Client: My starting design is a nanobody against an SIS domain-containing protein from Candidatus Koribacter versatilis. How does it sit?

Target: MCQAIGRKLDSTRKETVMATAVYFNPVRTQFDWHRRIVDSLGLHFVATASVTETLHFMEEKFVSLVLLSNSGGYGLEDAAFPIKARHTDTKVVVLASNQAPDRLPDHVDAWICVADHEDIVRERLRAFAGSEVAVS

Nanobody: QVQLAETGGGLVQPGGARTLSCAASESISRFFTMGWYRQAPGKPRELVAEIFKSGNTNYGDSLKGRFTISRDNAANTVNLQMNNLAPEDTALYYCNALSLEDGEVSEYWGQGTQVTVSS

A model of the two together, with the target as the first chain:
């Protein structure tokens, strides 16, 4: 039937699997804005609501970026610590409406204020998106 | 190795309350999180609540208002208090626990306890 090699492997050598960004938001608030920004970076967007769910997904898929909401009843280190300890190369970035603290929480790579203009938020996130993934 | 045992399930009338308990064969202090999940027939397993070693908690959707997770270090259990139960809460409830040692995450699940809310 159709060729299995289709446009995924066309002349531009886009041989990599799209990397995934996980948005961990235990409060389950609206995240259409977050999805739109992540999509614009060429990343596959996934939302999770628990640390267990997040770690499960990360064992099965390549996740280059974990975005933490600063909402909910957990401390940021409660999620960041196990994620970073298990997946040391994954970037953990806090998206928050308030200013970054003077010192980043342990195991967090960046704090990005989402009150900044969307273009600024996108460009800051681009630095953490990862560019390529070897497919095995 | 690690065993988790859920108790407290059963039949309950709408509006009723019930406490589920998860006993662990090892000290619950070794787990960075323990939690309760539930699965109704034909639906995926979903988060009910999780509690971290720090004491912080995380609840699924609107369950926070009716359900409360707590840790009892003396009894070595993690408990789920469920109030104002409704038929949509009918499910198999699972306890889980996650540990992290030397960069390895280990995940443990109980066999589940059934909660059935009927008229």
């Amino acid at each position: 039937m159709c060729q299995a090699i289709g446009r995924k492997l066309d002349s531009t050598r886009k041989e990599t699997v799209m990397a995934t960004a996980v948005y961990f938001n235990p409060v389950r608030t609206q995240f259409d804005w977050h999805r739109r920004i992540v999509d614009s970076l060429g990343l596959h967007f996934v939302a999770t609501a628990s640390v267990t769910e997040t770690l499960h997904f990360m064992e099965e898929k390549f996740v280059s970026l974990v975005l933490l909401s600063n909402s909910g009843g957990y401390g940021l280190e409660d999620a960041a610590f196990p994620i970073k300890a298990r997946h040391t190369d994954t970037k953990v970035v806090v998206l928050a409406s308030n200013q970054a603290p003077d010192r980043l929480p342990d195991h967090v790579d960046a704090w990005i204020c989402v009150a900044d203009h969307e273009d600024i938020v996108r460009e800051r996130l681009r630095a953490f998106a990862g560019s390529e993934v070897a497919v095995s | 190795q690690v065993q988790l045992a859920e108790t407290g399930g059963g039949l309950v009338q709408p509006g009723g309350a019930r406490t589920l308990s998860c006993a662990a064969s090892e000290s619950i202090s070794r787990f960075f999180t323990m939690g309760w999940y539930r699965q109704a027939p034909g639906k995926p397993r979903e988060l009910v609540a999780e509690i971290f070693k720090s004491g912080n908690t995380n609840y699924g959707d609107s369950l926070k208002g009716r359900f409360t997770i707590s840790r009892d270090n003396a009894a070595n259990t993690v408990n789920l208090q469920m109030n104002n139960l409704a038929p949509e809460d009918t499910a198999l409830y699972y306890c889980n626990a996650l540990s992290l040692e030397d960069g390895e995450v280990s995940e443990y699940w109980g066999q589940g306890t059934q909660v059935t809310v009927s008229s």

Consultant: Numbering each chain sequentially, the binder's CDR2 lies against the target's V51, Y74 and D78, while CDR1 and CDR3 cover a helical patch around its L55, F81 and P82. Every structure and binding effect here is a computational prediction, with nothing measured.

Client: Imagine the template, our best design so far, with only F52L. How would affinity compare?

Consultant: It is predicted to be far lower. The binder's F52 packs against the target's V51, Y74 and D78, and with leucine no reliable binding arrangement emerges. In this setting, the smaller side chain may leave too much space.

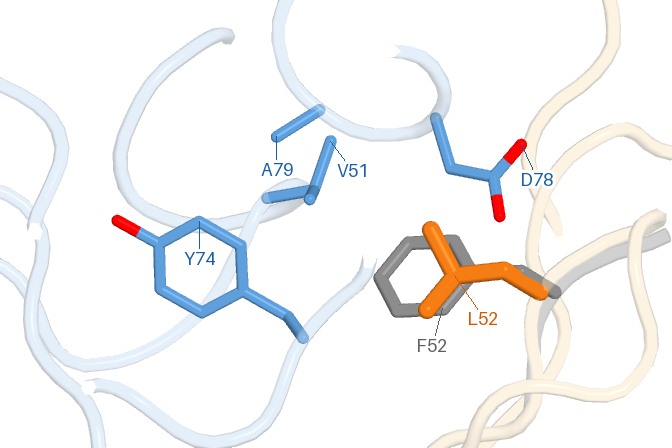
F52L near the target's V51, Y74 and D78, with the old side chain gray, the new one orange and target residues blue. Dashes in these pictures mark polar contacts in a single prediction; the discussion ignores those that don't recur across predictions.

Client: How's binding affected by V105I?

Consultant: Positively, in the prediction, so this becomes the template. Both side chains at this CDR3 position rest on the target's L55 and R86; isoleucine's extra carbon probably fills the space better.

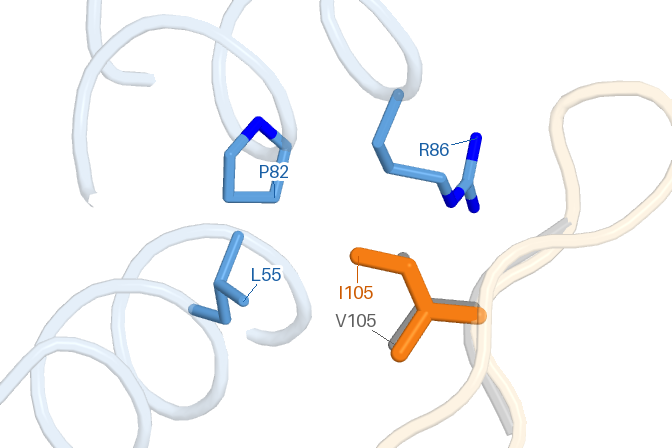
V105I beside the target's L55, P82 and R86.

Client: Is the N58I mutant a stronger binder than the template?

Consultant: Yes, it is predicted stronger, and we keep it. This CDR2 residue gives up a hydrogen bond to the backbone of the target's A49 but now touches F24 as well as P26, a nonpolar patch that plausibly suits isoleucine. Hydrogen bonds also shift elsewhere, with the binder's Y59 backbone gaining one to the target's R28.

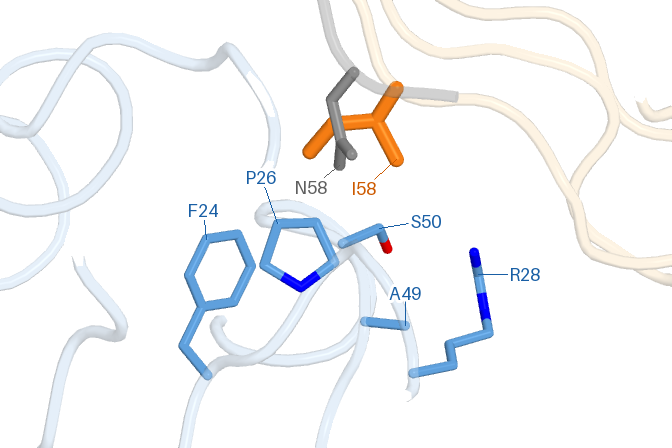
N58I among the target's F24, P26 and A49.

Client: Suppose only S54H differs. How would affinity compare?

Consultant: Expect it to be much lower. The binder's serine hydrogen-bonds to the target's D78, whereas histidine hardly reaches that carboxylate. A small hydroxyl seems to fit where a ring cannot bond.

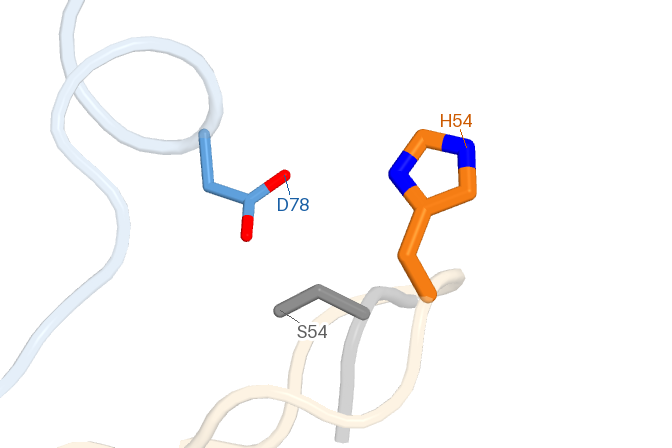
S54H beside the target's D78.

Client: What do I58F, E101V and G103D together do to binding?

Consultant: They hurt it badly in the model, leaving no dependable pose. In the template, I58 lies on the target's F24 and P26, E101 has no steady partner, and G103 grazes the target's A85 and R86. Crowding or a stiffer CDR3 could contribute, but no single change can be blamed.

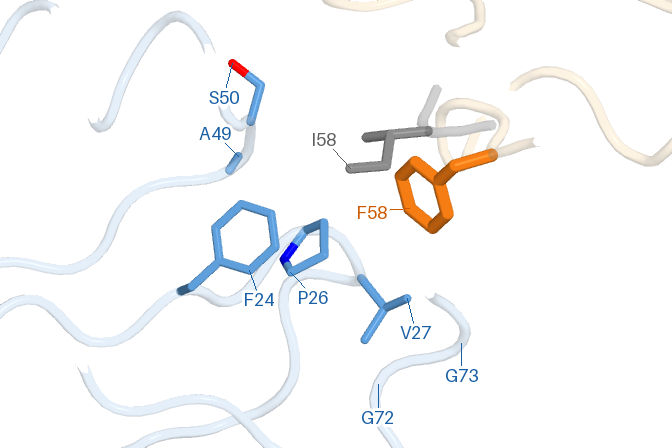
I58F near the target's F24, P26 and S50.

Client: Does L100V make a stronger binder?

Consultant: No, it is predicted weaker. This CDR3 leucine spans the target's F81 and A85, while valine reaches only F81, so length appears to matter.

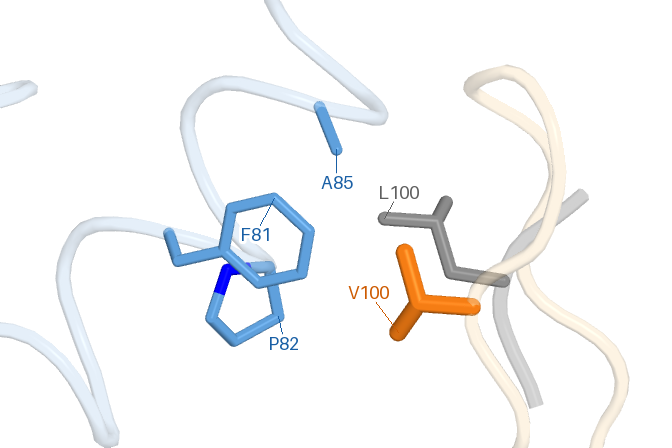
L100V against the target's F81, P82 and A85.

Client: Picture the template with N56Y. Where would affinity land?

Consultant: Far lower, by prediction. The binder's asparagine rests on the target's Y74 and hydrogen-bonds to D78. Tyrosine keeps Y74 and adds G73 but loses that bond, which the added packing apparently cannot replace.

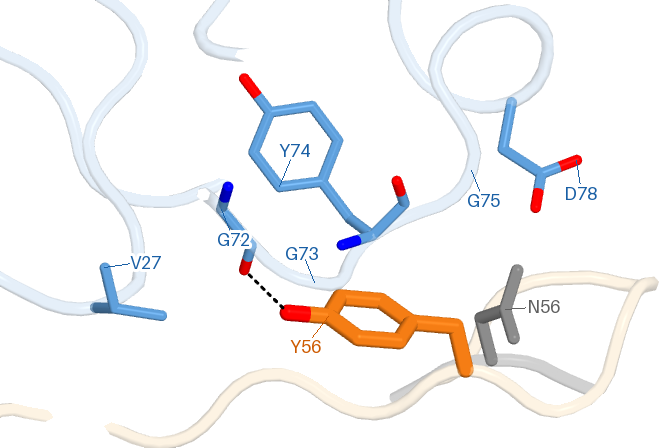
N56Y near the target's G73, Y74 and D78.

Client: How does binding respond to F52Y?

Consultant: It hardly moves in the prediction, so the template stays. Tyrosine keeps the ring against the target's V51 and D78 and also touches Y74, with no evident benefit from the hydroxyl.

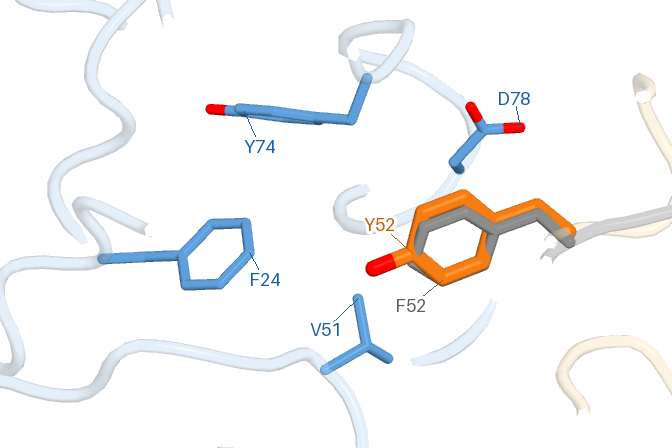
F52Y among the target's V51, Y74 and D78.

Client: Is a mutant with F32L, F52H and I58K stronger?

Consultant: No, it is predicted far weaker, with no trustworthy pose. Three nonpolar contacts change at once: the binder's F32 on the target's L55 and P82, F52 on V51 and D78, and I58 on F24 and P26. Smaller or more polar replacements may suit them poorly, though their effects can't be separated.

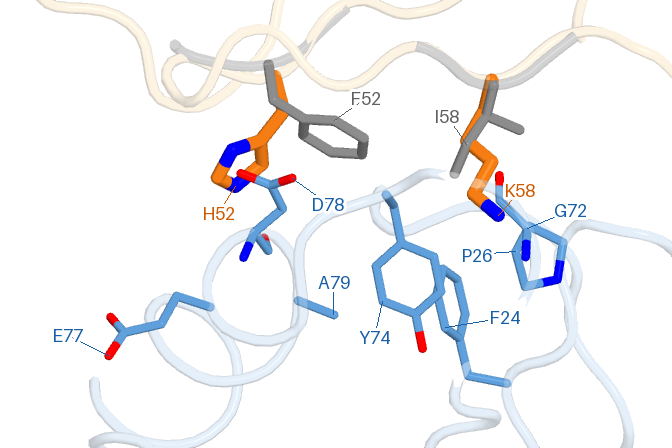
F52H and I58K laid onto the earlier design's pose, near the target's F24, P26, Y74 and D78.

Client: Imagine F52L, S99T and G103D together. How would affinity compare?

Consultant: It is computed to be much lower, again without a settled pose. The binder's S99 has no stable contact to lose, and G103 only brushes the target. F52L already does badly alone, so removing the ring from the target's V51 and D78 could be enough.

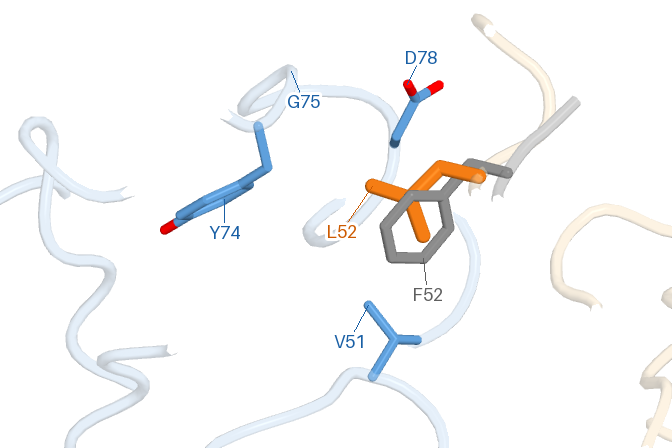
F52L near the target's V51, Y74 and D78.

Client: How's binding affected by F52Y, L98N and L100I?

Consultant: It isn't, really, according to the model, so we keep the template. The binder's Y52 holds the ring's contacts, N98 turns a glancing touch into a hydrogen bond with the target's T52, and I100 adds the target's R86 to F81 and A85. The binder's Y37 loses its bond to T52, so gains and losses may cancel.

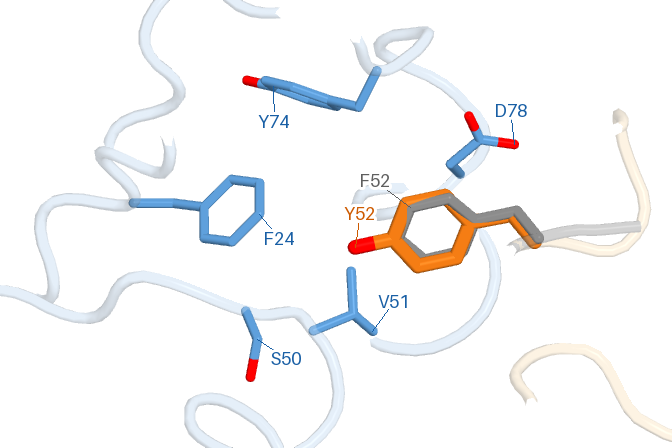
F52Y beside the target's S50, V51 and D78.

Client: Do Y59F, L98Y and I105T give a stronger binder?

Consultant: No, a weaker one is predicted. The binder's Y98 gains packing on the target's T52 and L55 and a hydrogen bond to H56. However, F59 loses the backbone bond to the target's R28, and the smaller, polar T105 loses L55. Those losses may outweigh the gain.

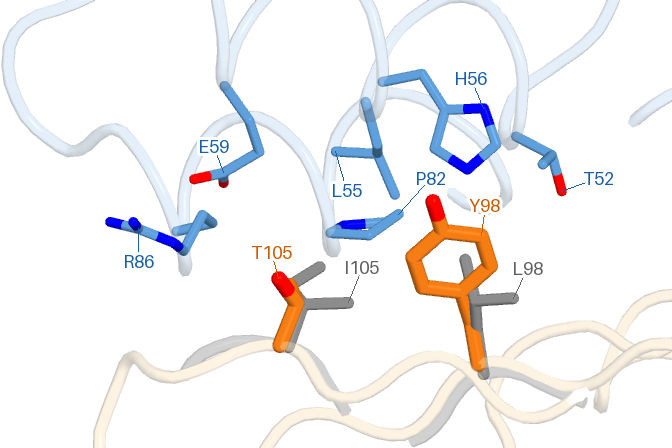
L98Y and I105T near the target's T52, L55, H56 and R86.

Client: With F32L as the only difference, how would affinity compare?

Consultant: It should be lower, the model says. This CDR1 phenylalanine touches the target's L55 and P82, while leucine touches F81 instead. A broad ring probably covers this patch better.

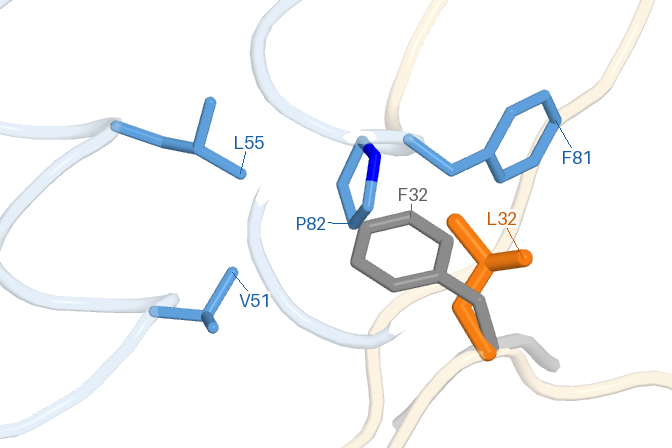
F32L among the target's L55, F81 and P82.

Client: What does G103P do to binding?

Consultant: It is predicted to harm it greatly. The binder's glycine only skims the target's A85 and R86, and proline still skims A85, so these contacts explain little. Proline may restrict the shape CDR3 needs.

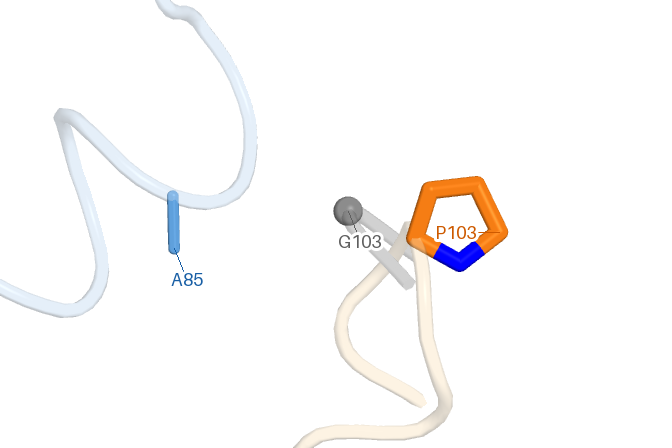
G103P beside the target's A85.

Client: Is the mutant with F32Y, T33V and F52L stronger than the template?

Consultant: Yes, it is predicted stronger, and all three changes carry forward. The binder's Y32 leaves the target's L55, packs on D78, F81 and P82, and hydrogen-bonds to the backbone of E77 and D78. V33, like the threonine, scarcely meets the target's T52. L52 keeps V51 and D78, and the binder's G103 backbone now bonds to the target's R86. Tyrosine's anchoring may be why leucine is now tolerated, but no mutant isolates it.

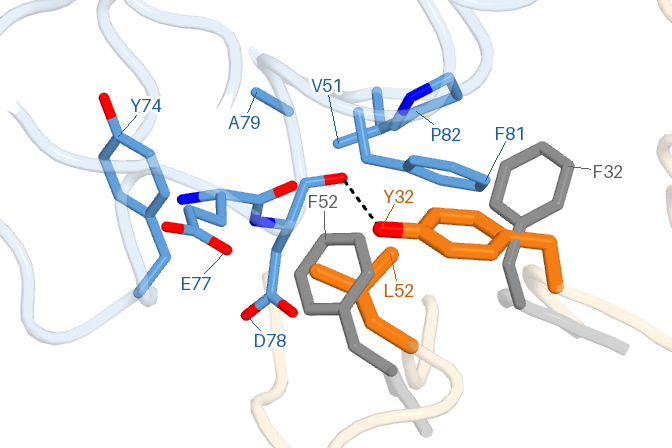
F32Y and F52L near the target's V51, E77, D78, F81 and P82.

Client: Suppose we add Y32N, S54P and G103L. How would affinity compare?

Consultant: It is expected to be far lower. The binder's N32 only grazes the target's F81, and P54 touches D78 but has no hydroxyl to bond with it. The binder's N56 loses its D78 bond too, while L103 keeps the backbone bond to R86. The lost bonds around D78 are a plausible cause, though the changes come together.

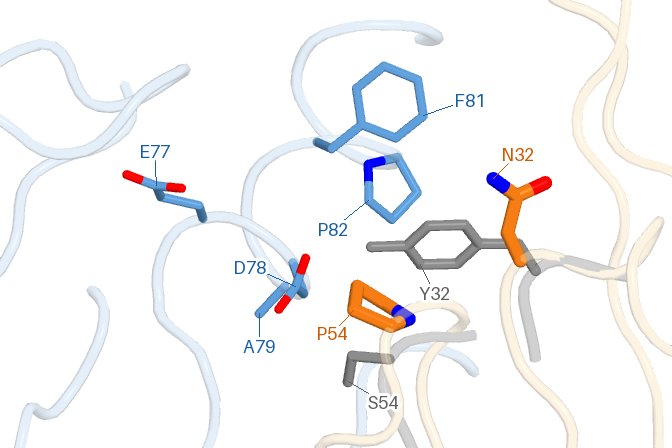
Y32N and S54P near the target's E77, D78 and F81.

Client: Which design is best overall?

Consultant: The one carrying F32Y, T33V, F52L, N58I and V105I. It is predicted to bind far better than the start, with a confidently modelled interface.

Final design: QVQLAETGGGLVQPGGARTLSCAASESISRFYVMGWYRQAPGKPRELVAEILKSGNTIYGDSLKGRFTISRDNAANTVNLQMNNLAPEDTALYYCNALSLEDGEISEYWGQGTQVTVSS

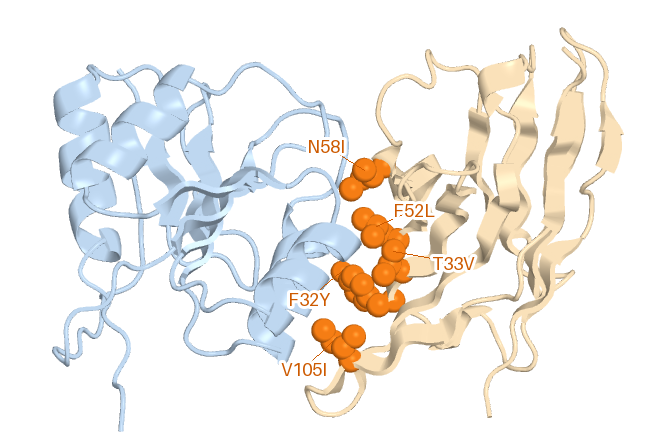
The final complex, with the target pale blue, the binder pale orange and side chains that differ from the start as orange spheres.

Client: So what does this target want from a binder?

Consultant: The predictions favor hydrogen bonds around the target's D78, flanked by nonpolar packing. On the binder, that means serine at 54, asparagine at 56 and an aromatic ring at 32, tyrosine in the best design. Position 52 takes phenylalanine or tyrosine against the target's V51, with leucine faring well only alongside F32Y and T33V.

They also favor isoleucine at 58 on the target's P26, leucine at 100 across its F81 and A85, and isoleucine at 105 against its L55 and R86. The best design also bonds the binder's E50 to the target's T52, E104 to R86 and E107 to H56, though none of these glutamates is varied. The predictions argue against bulky replacements at 54 or 56, smaller side chains at 32 or 100, and proline in place of glycine at 103.